The target was disulfide bond formation protein DsbA from Streptomyces.

Target sequence: MNETTGRRAVLDVWCDLQCPDCHRAESDLLALRERFGEALEIRRRHFPLASHPHALAAAQAAEEAYAQGRGDAYWTALLARTADLGARGTVVLLEVARDLGLDADEVDTALIDGRHMLMVDADQAEGEALGVSGTPTYVIGGTRLDGGRSQEGLRERIAEIAESLLDQPSGL

Starting minibinder sequence: MKKKKKELEKLRKEFKEIMEEYYEEAKALGIGEYFSNFFEQKYFRADEIESVKKLEKIRNRFENYMKQFLIIRKENQ

A model of the two together, with the target as the first chain:
């Protein structure tokens, strides 16, 4: 067993699925994934903002999409429709589910019965404890970076921290 | 059938009462704004469920979730 393959940097990204800034951030996350491969673990974390009336429902729908095996596709597709979600609400969540071949009736049931709310709340509480107050917010190597309305320079800054973490001796 | 319609209306009323109770508890814990849209949407959607069996299943899951959630929130305050 090669122990050197255990080196990883972890990037947590707190995201609101009704937030257009989170949509704009997707290309940077893709670029970071392409650059670092398996050395950088990118974890999507829920942070539904109270100012976005459909964000909490969207988080629950995304978790149900994960339970049905298409969570990453659902997350990406839904973020491309933040304005539509804001205008039309939960019907958009079901349209995206149907477009991806999910069981949309079960997605709708999950929105009502709250089955994913504890997981969503745990993500949000962890983010709040780390000082997250807006989206997207990145945490890597103990550093919090606020992505808000501007993503300029953030991909490069995240990459610098990731490189620093990957160059450190094992044991952190 | 009048009996199924009455049973459905009773269950809808019970579910709405459960939602109101948990929403008031969430407000007392200072997290009511976090759930305000969630509870309002569920409240109106109870009337959209036309199956007694489905509504019973949803109510039971909701109640189990809210009990666990509020216990955890009280302990972690």
């Amino acid at each position: 067993m090669n122990e050197t393959t255990g080196r990883r940097a972890v990037l947590d990204v707190w995201c609101d699925l009704q937030c257009p800034d989170c949509h704009r951030a997707e290309s940077d996350l893709l670029a970071l994934r392409e650059r670092f491969g398996e050395a950088l673990e990118i974890r999507r974390r829920h942070f539904p903002l109270a100012s976005h009336p459909h964000a909490l429902a969207a988080a629950q729908a995304a978790e149900e999409a994960y339970a049905q095996g298409r969570g990453d596709a659902y997350w990406t597709a839904l973020l491309a429709r933040t304005a539509d979600l804001g205008a039309r609400g939960t019907v958009v969540l079901l349209e995206v589910a149907r477009d991806l071949g999910l069981d949309a009736d079960e997605v709708d049931t999950a929105l009502i019965d709250g089955r994913h709310m504890l997981m969503v709340d745990a993500d949000q509480a962890e983010g709040e404890a780390l000082g997250v107050s807006g989206t997207p917010t990145y945490v890597i190597g103990g550093t919090r970076l606020d992505g808000g309305r501007s993503q300029e320079g953030l991909r490069e800054r995240i990459a610098e921290i990731a490189e620093s973490l990957l160059d450190q001796p094992s044991g952190l | 059938m009048k009996k199924k319609k009455k049973e459905l209306e009773k269950l809808r009323k019970e579910f709405k009462e459960i939602m109101e109770e948990y929403y008031e508890e969430a407000k007392a814990l200072g997290i009511g704004e976090y759930f305000s849209n969630f509870f309002e949407q569920k409240y109106f959607r109870a009337d959209e469920i036309e199956s007694v069996k489905k509504l019973e299943k949803i109510r039971n899951r909701f109640e189990n979730y809210m009990k666990q959630f509020l216990i955890i929130r009280k302990e972690n305050q």

All structures and effects described here were predicted by computation, and binding was never measured.

## Trial 1: R45Q

Arg45, on the binder's second helix, formed a salt bridge with target Asp108 and lay against Ile112. The mutation R45Q was predicted to weaken binding, so the starting sequence remained the working design. The variant could not be placed reliably on the target. Glutamine is shorter and uncharged, which made loss of the salt bridge the likely cause.

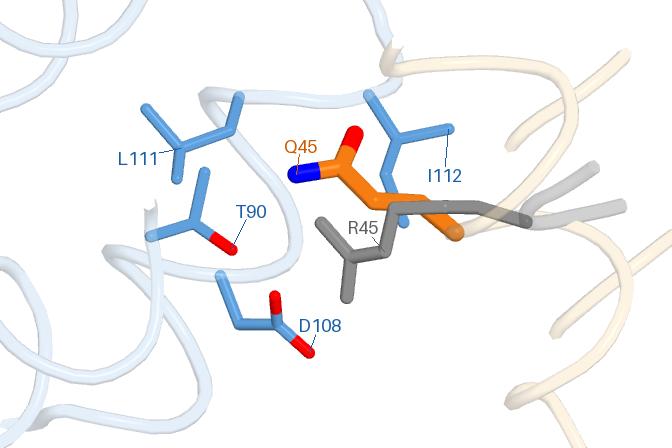
R45Q, with the old side chain in gray, the new one in orange, and target Thr90, Asp108, Leu111 and Ile112 in blue. The close-ups each come from a single predicted structure, whose polar contacts are dashed; some don't hold up in repeat predictions, and the text doesn't count them.

## Trial 2: N37F+Y65K

This pair replaced Asn37, which touched target Pro53, and Tyr65, which reached from the third helix to target Gly114. Predicted binding weakened, and both mutations were dropped. No dependable binding arrangement emerged, so neither the added ring nor the added charge could be singled out.

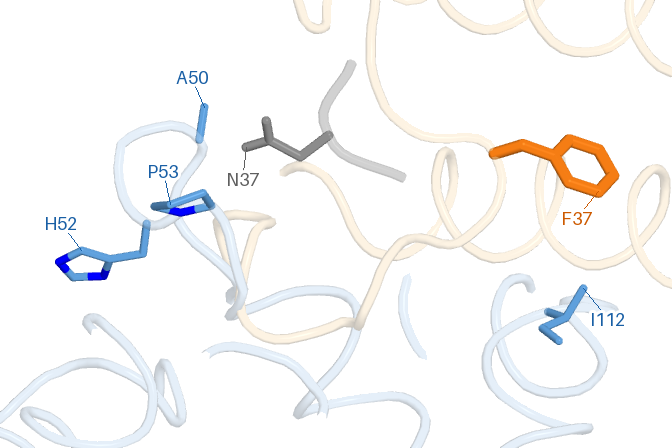
N37F, superimposed on the working design's pose, with target Ala50, His52, Pro53 and Ile112.

## Trial 3: F38G

Phe38, in the binder's second helix, rested against target Leu56, Gln60 and Met117. Replacing it with glycine was predicted to weaken binding, and phenylalanine was kept. The variant's position on the target was uncertain. Glycine removes the whole hydrophobic side chain and also tends to destabilize helices, and either effect could have contributed.

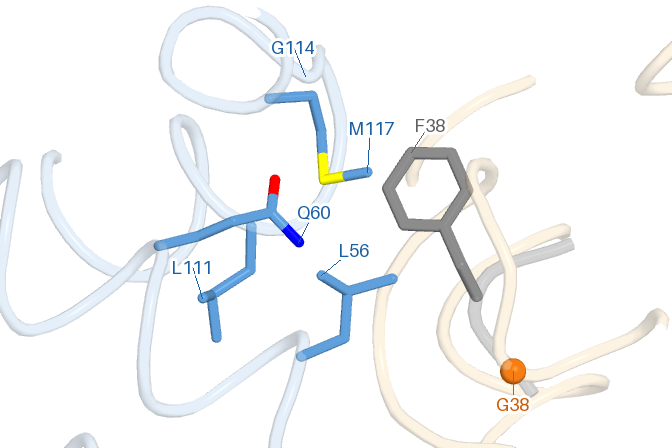
F38G, overlaid on the working design's pose, with target Leu56, Gln60, Leu111, Gly114 and Met117.

## Trial 4: N37A

N37A shortened the binder side chain that lay against target Pro53. Predicted binding stayed about the same, and the mutation was not adopted. Alanine only grazed the proline, suggesting that close packing there contributed little.

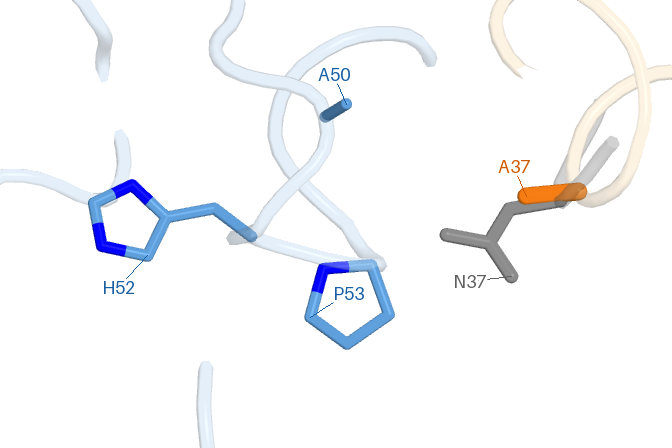
N37A beside target Ala50, His52 and Pro53.

## Trial 5: K42Q

Binder Lys42 donated a hydrogen bond to the backbone of target Leu111 and pressed against Leu111 and Ile112. K42Q was predicted to strengthen binding greatly, and it entered the working design.

Gln42 made only glancing contact with target Thr90, Leu111 and Ile112. Elsewhere, binder Asn37 gained a hydrogen bond to the backbone of target Ala50, while binder Phe38 lost contact with target Met117. These changes did not readily explain so large a gain. Possibly a neutral amide was less costly to withdraw from water than a charged amine beside these hydrophobic residues.

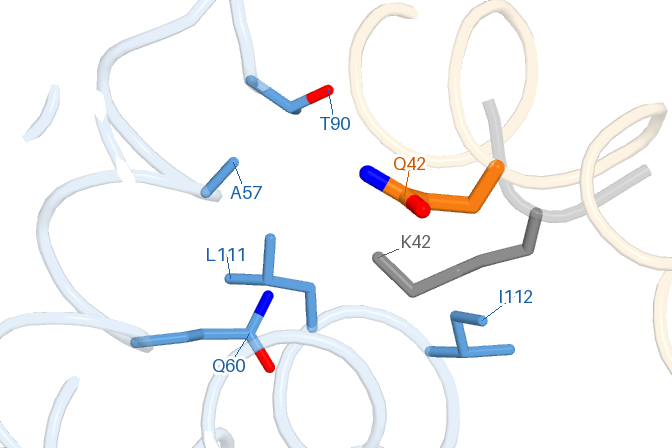
K42Q among target Ala57, Gln60, Thr90, Leu111 and Ile112.

## Trial 6: R61M+Y65W

Both mutations fell in the binder's third helix. Arg61 formed salt bridges with target Glu106 and Asp113, although it sat near the like charge of Arg115, and Tyr65 covered target Gly114 and Arg115. Together the mutations weakened predicted binding and were discarded.

Met61 touched target Asp113 and Arg115, and Trp65 reached target Gly114, Met117 and Leu118. However, the salt bridges were gone, and binder Phe15 and Phe62 no longer packed against target Ile112 and Asp113, respectively. The bulky indole may have displaced its neighbors, though the trial did not separate the two mutations.

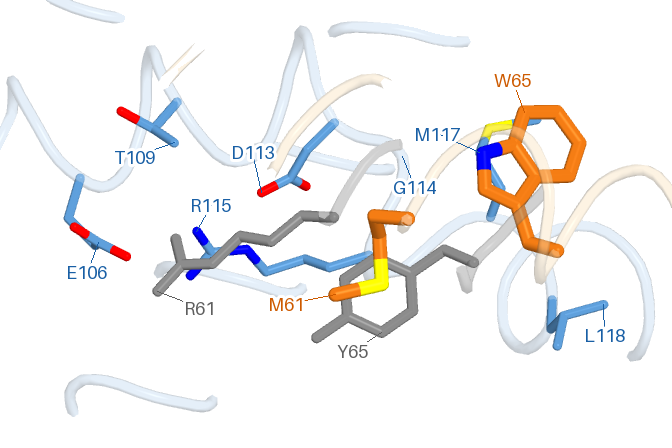
R61M+Y65W with target Glu106, Thr109, Asp113, Gly114, Arg115, Met117 and Leu118.

## Trial 7: I58L

Ile58, on the third helix, nestled against target Thr109, Ile112 and Asp113. Exchanging it for its isomer leucine was predicted to weaken binding severely, so isoleucine stayed. The variant gave no trustworthy complex to inspect. Leucine branches one carbon farther from the backbone, so this site probably depended on shape as well as hydrophobicity.

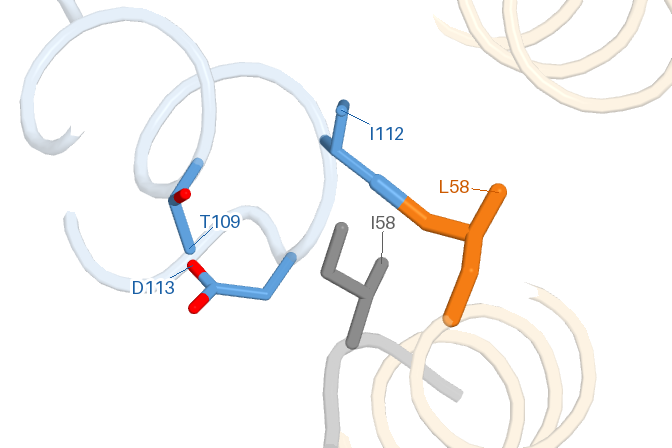
I58L with target Thr109, Ile112 and Asp113.

## Trial 8: Y65N

Y65N put a small amide in place of the ring lying over target Gly114 and Arg115. Binding was predicted to strengthen, and the mutation joined K42Q in the working design.

Asn65 kept those contacts and added a hydrogen bond to the backbone of target Asp113. Binder Phe38 and Phe69 also gained contact with target Met117. Because glycine has no side chain, the backbone around it is often accessible, and a short polar residue plausibly suited this stretch better than a large one.

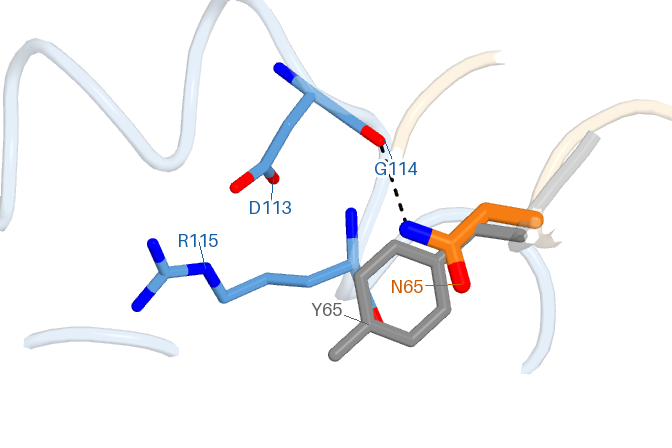
Y65N next to target Asp113, Gly114 and Arg115.

## Trial 9: E33K

E33K reversed the charge of binder Glu33, which touched target Ala50. The mutation left predicted binding essentially unchanged and was not carried forward. Lysine made the same contact, and with no charged partner involved, the sign of the charge apparently mattered little.

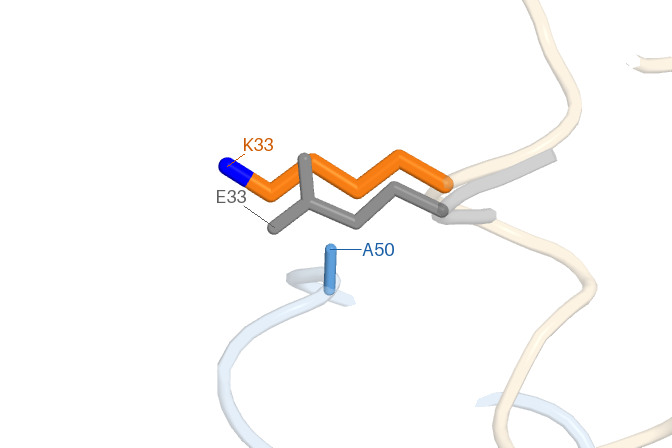
E33K beside target Ala50.

## Trial 10: R61V

In the working design, Arg61 packed against target Asp113 and formed a salt bridge with it, still close to target Arg115. Valine made no appreciable difference to predicted binding, and arginine was retained.

Val61 touched both target residues. Binder Gln68 replaced Ile72 against target Leu118, and binder Asn65 lost its hydrogen bond. Relief of the repulsion may have offset the lost attraction. This tolerance also cast suspicion on tryptophan in trial 6, although methionine need not behave like valine.

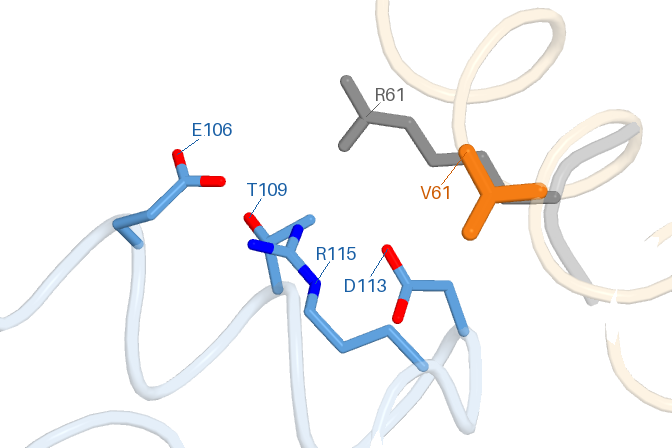
R61V with target Glu106, Thr109, Asp113 and Arg115.

## Trial 11: R73E

Near the end of the third helix, Arg73 lay against target Asp121 in a salt bridge. Reversing its charge was predicted to weaken binding, and the working design stood. Glu73 placed one carboxylate near another, most likely turning an attraction into a repulsion.

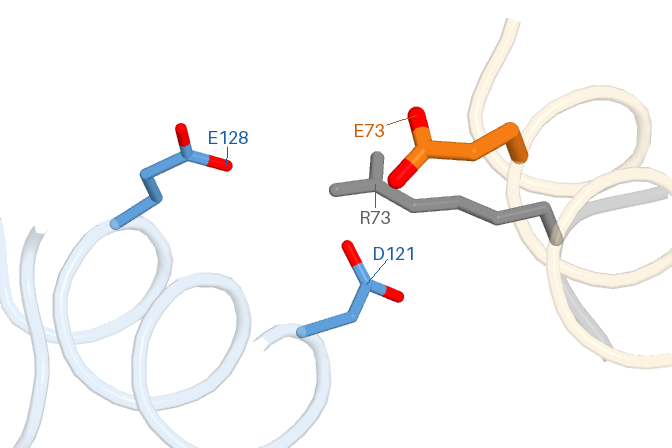
R73E near target Asp121 and Glu128.

## Trial 12: M1S+I31V

These mutations altered Met1, at the binder's amino terminus, and Ile31, in the loop before the second helix. Neither residue touched the target consistently. The pair strengthened predicted binding, and both were carried forward.

Ser1 made no lasting contact, and Val31 just brushed target Asp121. Binder Tyr34, however, gained packing against target Pro48 and a hydrogen bond to Asp121, while binder Phe38 reached target Ile112. A smaller loop residue may have let the second helix settle differently, but neither mutation was tested alone.

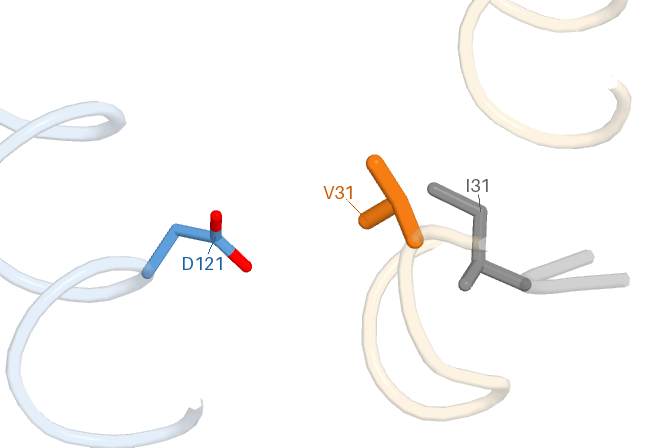
I31V with target Asp121.

## Trial 13: E33D+F69L

Binder Glu33 touched target Ala50, while Phe69 sat against Met117, Leu118 and Asp121 on a target helix. With E33D+F69L, binding was predicted to strengthen, and the variant became the working design.

Asp33 scarcely reached Ala50, whereas Leu69 kept the partners of the phenylalanine. Binder Asn65 gained a hydrogen bond to the backbone of target Gly114 but lost contact with Arg115. Binder Arg73 reached target Ala125, and binder Arg61 lost a salt bridge to target Glu106. Leucine may have fitted the hydrophobic patch with less crowding, although the gain could be assigned only to the pair.

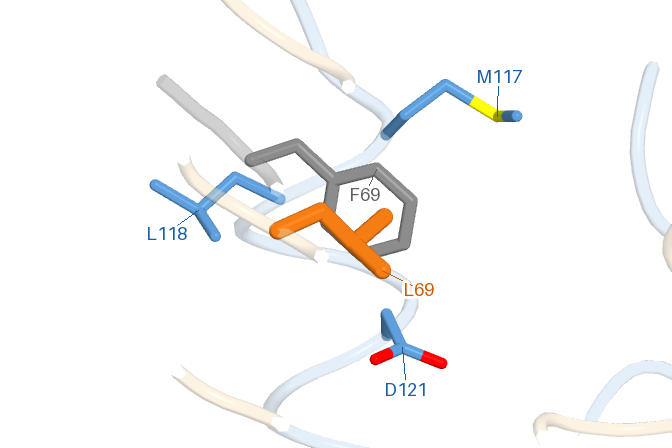
F69L against target Met117, Leu118 and Asp121.

## Trial 14: E17K+Y34A

Glu17, on the binder's first helix, had no consistent target partner. Tyr34 lay against target Pro48, Ala50, Leu56 and Gln124 and hydrogen-bonded to Asp121. Mutating both was predicted to weaken binding, so neither change was kept.

Lys17 likewise found no steady partner, and Ala34 touched only Pro48. Binder Phe38 shifted from target Ile112 toward Leu56, Ala57 and Gln60. Binder Gln42 also lost contact with Ile112, and binder Asn65 lost its bond to target Gly114. Removal of the tyrosine seemed the likelier cause, though the pair alone could not establish that.

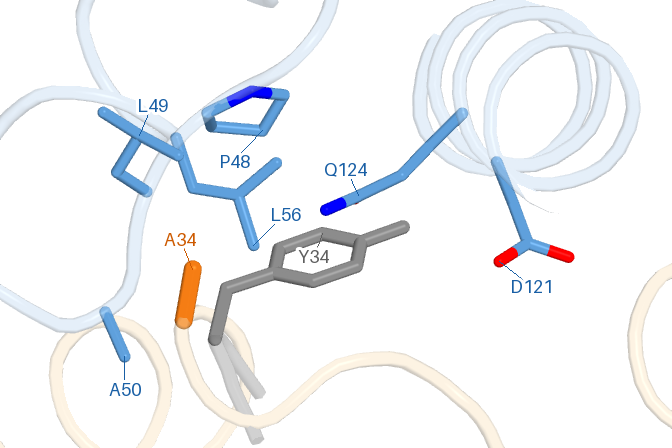
Y34A from the double mutant, with target Pro48, Leu49, Ala50, Leu56, Asp121 and Gln124.

## Trial 15: Y34A

Here Y34A alone removed the same broadly packed ring and its hydrogen bond to target Asp121. Predicted binding again weakened, and Tyr34 was retained. The contacts changed as in trial 14, showing that E17K was not needed for the loss. The tyrosine probably both covered target surface and held the second helix in position.

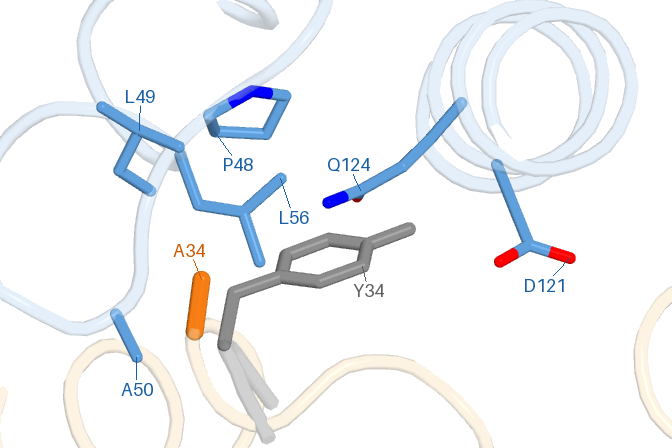
Y34A alone, with target Pro48, Leu49, Ala50, Leu56, Asp121 and Gln124.

## The final design

The best design came from trial 13 and carried M1S+I31V+E33D+K42Q+Y65N+F69L. Together these mutations were predicted to strengthen binding greatly over the starting sequence, and the interface was modelled with confidence.

Final sequence: SKKKKKELEKLRKEFKEIMEEYYEEAKALGVGDYFSNFFEQQYFRADEIESVKKLEKIRNRFENNMKQLLIIRKENQ

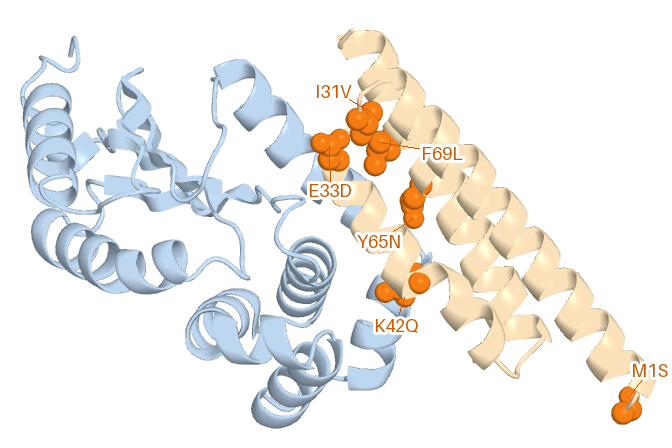
The final complex, with the target in pale blue, the binder in pale orange and the mutated side chains as orange spheres.

## What the target favored

The predictions favored an interface carried by the binder's second and third helices. Its packing relied on the branched shape of Ile58 against target Thr109, Ile112 and Asp113, the ring of Phe38 near target Ile112 and Met117, and Tyr34 reaching target Pro48 and Asp121. Positive side chains at binder positions 45 and 73 complemented target Asp108 and Asp121.

Neutral amides were preferred at binder position 42, beside target Leu111 and Ile112, and at 65, where asparagine bonded to the target backbone. The smaller Val31 and Leu69 were favored only as members of paired mutations, while positions 33, 37 and 61 each tolerated a substitution.

The predictions argued against stripping the rings from positions 34 and 38, moving the branch at 58, neutralizing 45 or making 73 acidic. Less certainly, they also disfavored long or bulky side chains at 65.